Interviewer: The target is the molybdopterin synthase catalytic subunit: MSNKCVDLVLITPEPLDESKVRSYVSDNTAGAISIFIGTTRNHFNGKKVLKLEYEAYTAMAVKQLQEICNDARLKWSLCKMAAVHRIGEVPVGQPSVMVAISSEHRHDAISAVSYVIDAIKASTTIWKKEVYEDGEGQWKANKECKWLNEDKGAP

The starting minibinder is: SEELSPEEKLEMLSQLLKKLKRMKENKASPEAIAKTVKQIIAVAEKMSKEDRRNVYMVVYKLLEEIRAQ

In silico complex, binder last:
Amino acid sequence: MSNKCVDLVLITPEPLDESKVRSYVSDNTAGAISIFIGTTRNHFNGKKVLKLEYEAYTAMAVKQLQEICNDARLKWSLCKMAAVHRIGEVPVGQPSVMVAISSEHRHDAISAVSYVIDAIKASTTIWKKEVYEDGEGQWKANKECKWLNEDKGAP
Amino acid sequence: SEELSPEEKLEMLSQLLKKLKRMKENKASPEAIAKTVKQIIAVAEKMSKEDRRNVYMVVYKLLEEIRAQ
């Protein structure tokens, strides 16, 4: 009897629950778990970053995340999968995105995590603003979006 | 009599956004792009105010990318 796999797809303004994501992908048939955690770094283009602000068309982004997970299952044999993204303010050091995937063999889990995170950055209606220290917390748009810059040549 | 559900509208919008992205990649004509944008706006006008605002933002960002080509 085959069990139907259910992906955890979530977009939330709340801090990401690493423990929940980790336990969600536990599966007794899996021999590997691969996890990617994207965090806010404290510098970008030579400027000190205080935090990131994420905005999303949430209904569309959830749909896109599910489609990305479905596509990964067409490419690799996977057990369970979670793709979660935080929106709103994400302070330095805190996670903005987590992708966790379990599979019978490690190659599948590792390859699928890499694919999913790249697809999230390339294909979802989630966008990022970096908030720099200058201007007394004045918001500054940041043009670094892998999706928007993908077909530009090197500067 | 067959009015689209919110989920069906979101699916239709998703397909139109994918089409617009492919048109960007293929450097489609301005006329073709405008036609697809009109279809996207028509779907968005039948959605909630929050959905419409988000759709307009997504379309704006994608058109900026196309213009930068």

All structures and effects here are computed predictions, and real binding may differ.

What does L10A/S14Q/L62K do?

Designer: Predicted binding is greatly reduced. Binder Leu10 and Ser14 originally rest against target Met60 and Lys63, while Leu62 has no steady partner. The mutant cannot be placed reliably. Alanine may leave too little hydrophobic surface, but no single mutation can be blamed.

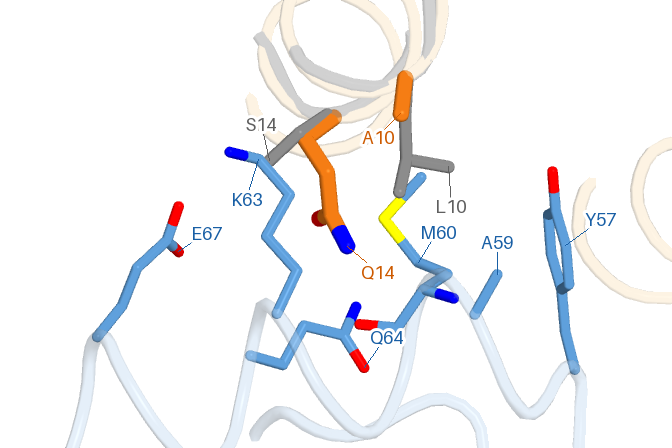
L10A and S14Q overlaid on the earlier pose near target Met60 and Lys63, with old side chains gray, new ones orange and target residues blue. The close-ups each come from a single predicted structure, whose polar contacts are dashed; the description keeps to bonds found in a majority of the models.

Interviewer: What about L10F/L17F/K61F?

Designer: Predicted binding is improved, making this the incumbent. Binder Phe10 and Phe17 keep the leucines' contacts and both reach target Tyr57, with Phe17 adding Thr125. Binder Phe61 extends from target Trp127 to Trp139, Lys140 and Ala141. The rings plausibly suit this aromatic surface, though the pose shifts and their contributions cannot be separated.

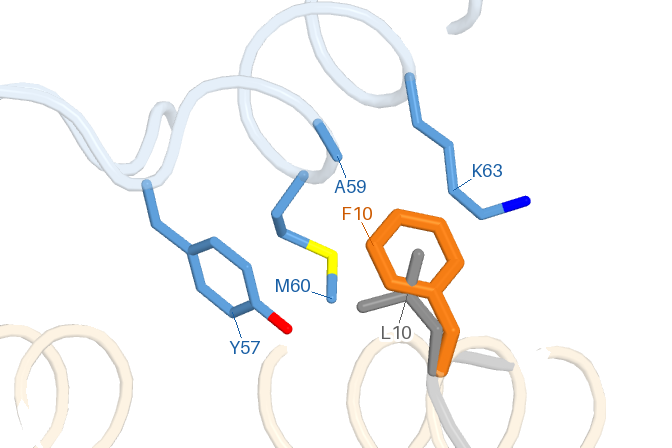
L10F beside target Tyr57, Met60 and Lys63, with the old binder overlaid on the new pose.

Interviewer: And S14T/E64D/R67Y on that incumbent?

Designer: The predicted effect is negative. Binder Ser14 fits against target Met60 and Lys63, whereas threonine only grazes them, perhaps because its branched shape fits poorly. Binder positions 64 and 67 lack steady contacts before and after.

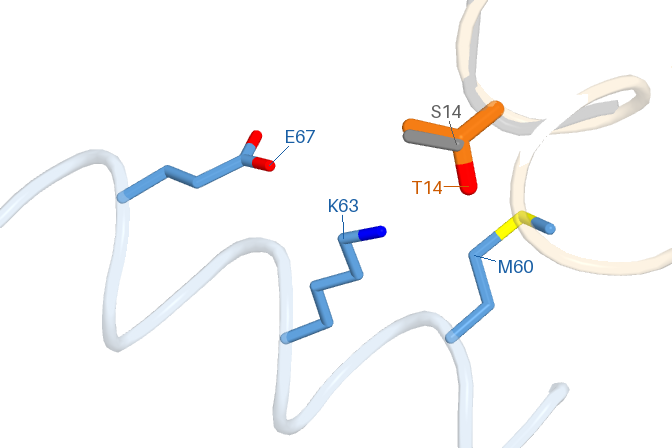
S14T near target Met60, Lys63 and Glu67.

Interviewer: How does S14N fare alone?

Designer: It is predicted to weaken binding sharply. The asparagine gains a hydrogen bond to target Gln64 but loses Lys63, and the binder shifts. I infer that a compact side chain matters more here than an extra polar bond.

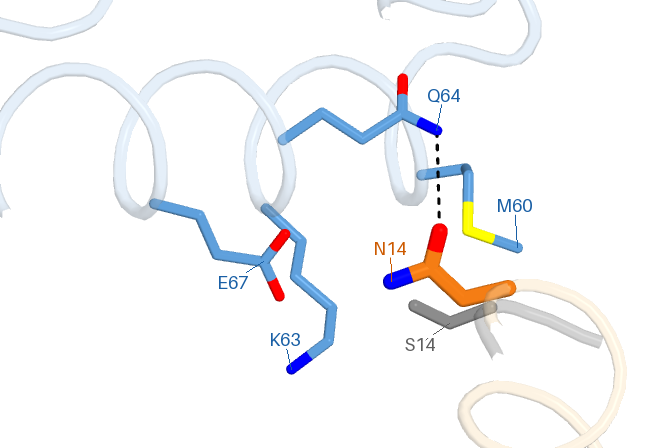
S14N among target Met60, Lys63 and Gln64.

Interviewer: What happens with M57I/E64W/E65I?

Designer: Predicted binding is much reduced. Binder Glu65 had a salt bridge to target Lys143 and contact with Trp147; isoleucine cannot pair charges and meets Glu150 instead. Binder Trp64 only brushes that glutamate, while Ile57 retains target Trp127. The lost bridge is one possible cause.

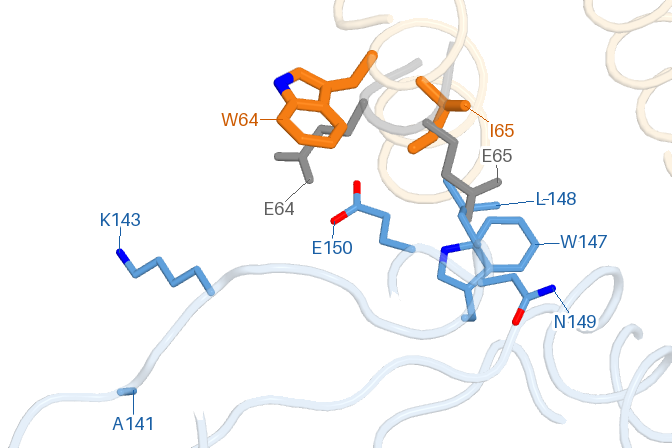
E65I and E64W near target Lys143, Trp147 and Glu150.

Interviewer: And N54V/R67Q?

Designer: The predicted effect is strongly negative, with no dependable binding arrangement. Binder Asn54 lay against target Tyr57 and Trp127, while Arg67 had no regular partner. That makes the valine, a poor helix former, the likelier culprit, though it is not isolated.

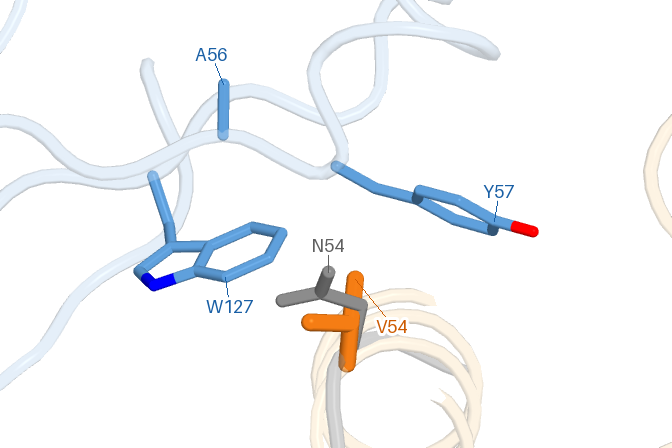
N54V overlaid on the earlier pose beside target Ala56, Tyr57 and Trp127.

Interviewer: What does K21M do?

Designer: It is predicted to strengthen binding and joins the incumbent. Binder Lys21 touched target Ser123; methionine also reaches Thr124. As the pose adjusts, binder Leu13 meets target Tyr57 and Met60, and binder Asp51 hydrogen-bonds to that tyrosine. An uncharged chain may be easier to bury here.

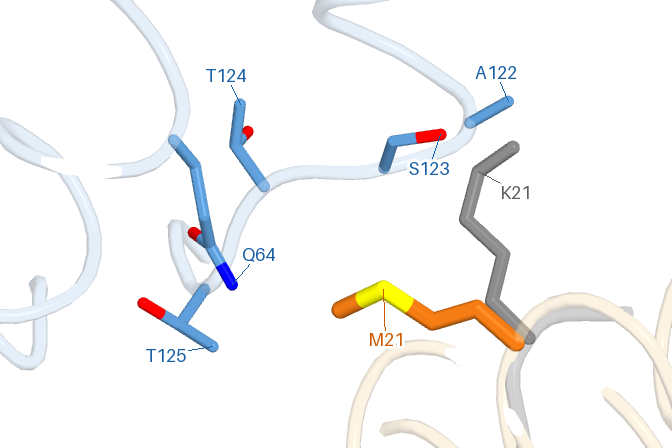
K21M near target Ser123 and Thr124, with the old binder overlaid on the new pose.

Interviewer: How about S14A/F61Y?

Designer: Predicted binding is essentially unchanged, so the incumbent stays. Alanine preserves serine's contacts with target Met60 and Lys63, suggesting that small size counts for more than the hydroxyl. Binder Tyr61 keeps target Trp127 and adds Lys129 without evident benefit.

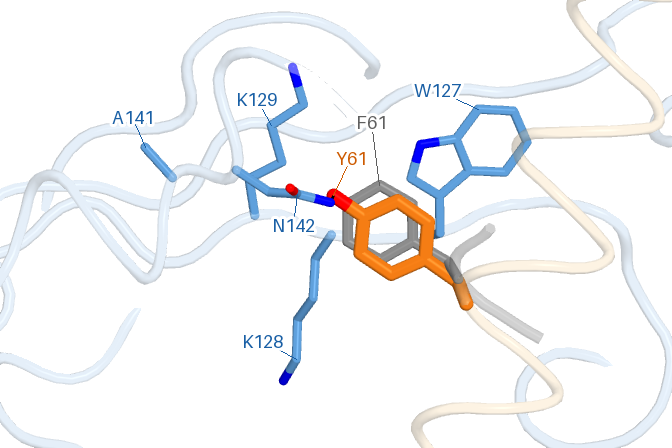
F61Y beside target Trp127 and Lys129.

Interviewer: What follows from F17L/K19E/Y60K?

Designer: Predicted binding is sharply reduced. At binder position 17, leucine keeps target Met60 but loses Tyr57 and Thr125. Replacing binder Tyr60 removes its contact with target Trp147, while binder position 19 stays uninvolved. Losing either ring could contribute.

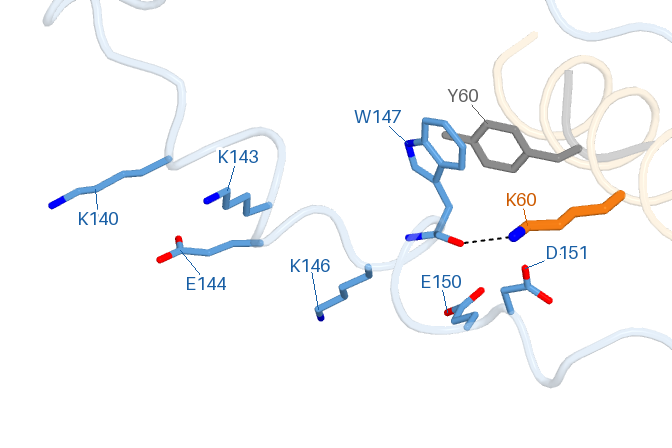
Y60K near target Lys143, Trp147 and Glu150.

Interviewer: And Y60L/E64Q?

Designer: This mutant is predicted to weaken binding. Leucine also fails to keep binder Tyr60's contact with target Trp147, and binder position 64 still has no steady partner. The aromatic pairing may help hold this pose.

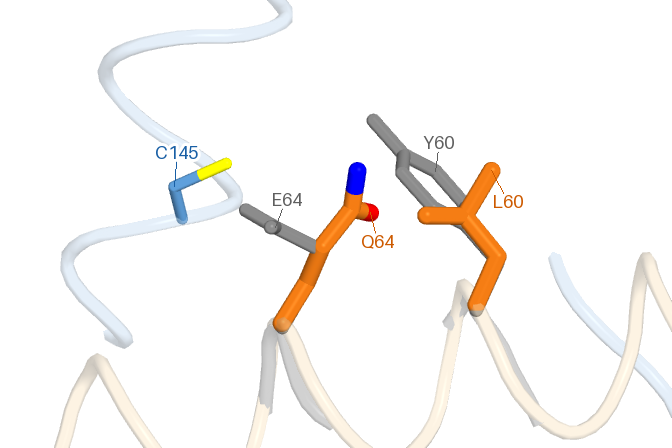
Y60L and E64Q with target Cys145, the old binder overlaid on the new pose.

Interviewer: What is the effect of M57S?

Designer: It is strongly negative for predicted binding. Serine still touches target Trp127, but the binder moves: its Leu13 and Phe17 lose target Tyr57, and its Ser14 loses target Lys63. Methionine's long nonpolar chain may therefore support packing across both contacting helices.

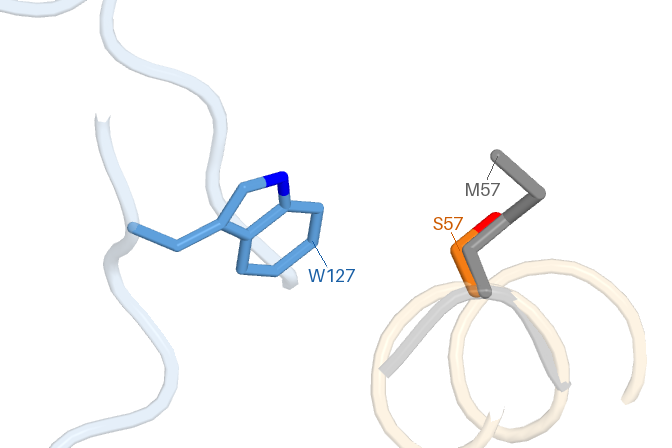
M57S beside target Trp127, with the old binder overlaid on the new pose.

Interviewer: What about F10M/M47R?

Designer: The pair is predicted to weaken binding greatly. Binder Met10 keeps most of the ring's partners but loses target Ala59, while binder position 47 only skims target Tyr57 either way. The pose shifts, breaking binder Asp51's hydrogen bond. A rigid ring may seat the helix better than a flexible chain.

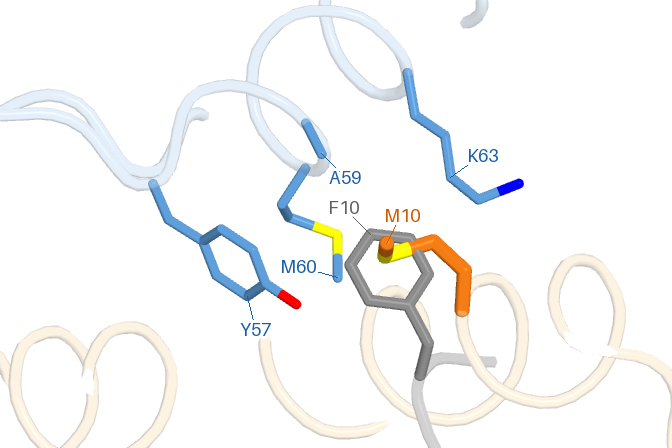
F10M among target Tyr57, Ala59, Met60 and Lys63.

Interviewer: And E25A/F61H?

Designer: The predicted effect is positive, and both mutations enter the incumbent. Binder His61 keeps the contact with target Trp127, adds Trp139 and hydrogen-bonds to Glu55, so a polar ring seems well suited. Binder Met57 gains target Glu55 and Ala56, although binder Tyr60 leaves Trp147. Binder position 25, previously unengaged, only grazes target Leu148, but its contribution cannot be excluded.

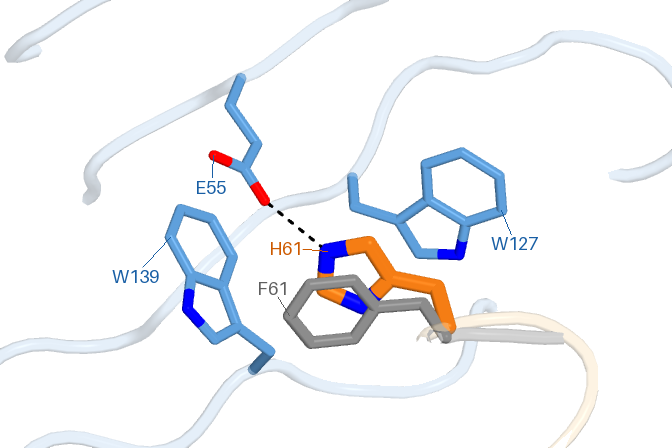
F61H near target Glu55, Trp127 and Trp139, with the old binder overlaid on the new pose.

Interviewer: How does K49P/M57K/H61Y fare?

Designer: Predicted binding is reduced. Binder Lys57 trades methionine's broad packing for a salt bridge to target Glu55. Binder Tyr61 keeps the hydrogen bond but loses target Trp139. Binder position 49 has no steady contact, though proline could disturb its helix.

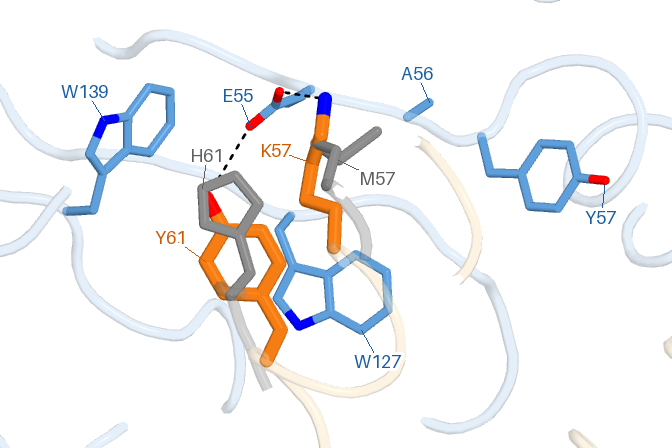
M57K and H61Y near target Glu55, Tyr57, Trp127 and Trp139.

Interviewer: What does L62A do?

Designer: It is predicted to weaken binding. Binder Leu62 now leans on target Trp127, and alanine loses that contact. With no other contact changes, the missing hydrophobic packing is the likely reason.

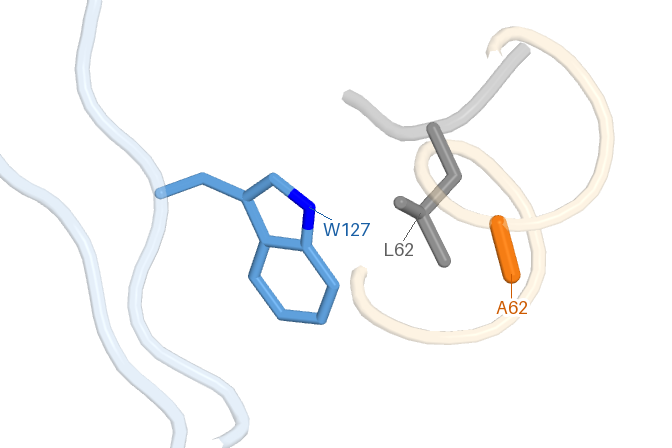
L62A beside target Trp127.

Interviewer: And A25K/D51Y/L62F?

Designer: The predicted effect is negative. Binder Tyr51 loses aspartate's hydrogen bond to target Tyr57, binder Phe62 loses target Trp127, and binder Lys25 no longer brushes target Leu148. The pose shifts too, suggesting that extra bulk helps only where it fits.

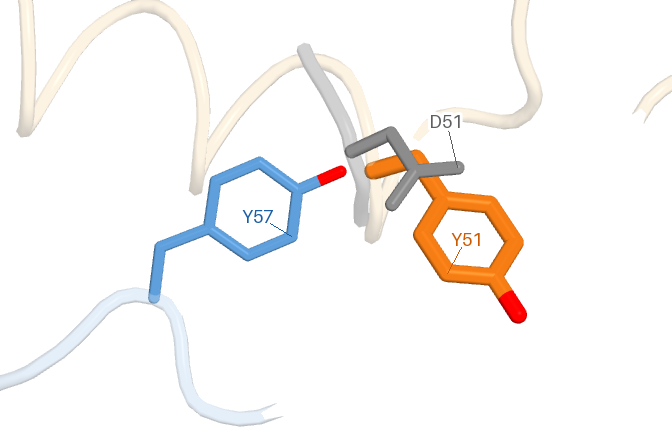
D51Y beside target Tyr57.

Interviewer: Which design comes out best?

Designer: The one carrying L10F/L17F/K21M/E25A/K61H, whose predicted binding is greatly improved over the start, with a confidently modelled interface: SEELSPEEKFEMLSQLFKKLMRMKANKASPEAIAKTVKQIIAVAEKMSKEDRRNVYMVVYHLLEEIRAQ

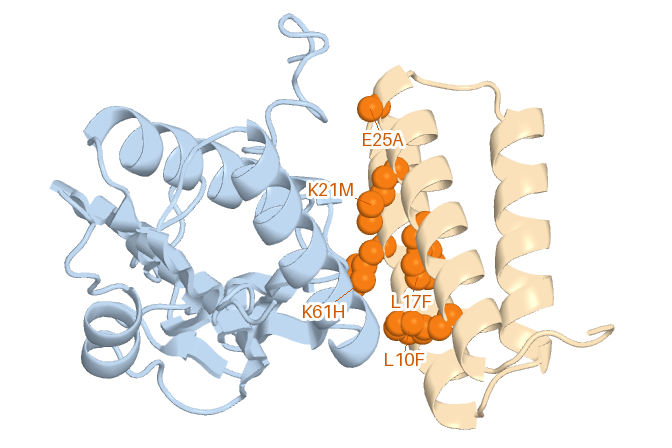
The final complex, with the target pale blue, the binder pale orange and side chains that differ from the start as orange spheres.

Interviewer: What does this target want from a binder?

Designer: The predictions favor close packing around target Tyr57, Met60 and Trp127. On the binder's first helix, that means aromatic rings at 10 and 17, a small residue at 14 and methionine at 21, with Glu11 and Lys18 pairing with target Lys63 and Glu67.

On the binder's third helix, they favor nonpolar Met57, Val58 and Leu62 against target Trp127, plus binder Asp51 and Asn54 beside target Tyr57. Binder position 61 suits a ring that can hydrogen-bond to target Glu55 while touching Trp127 and Trp139. They disfavor enlarging binder position 14, shortening 57 or 62, and giving up packing for a lone polar contact.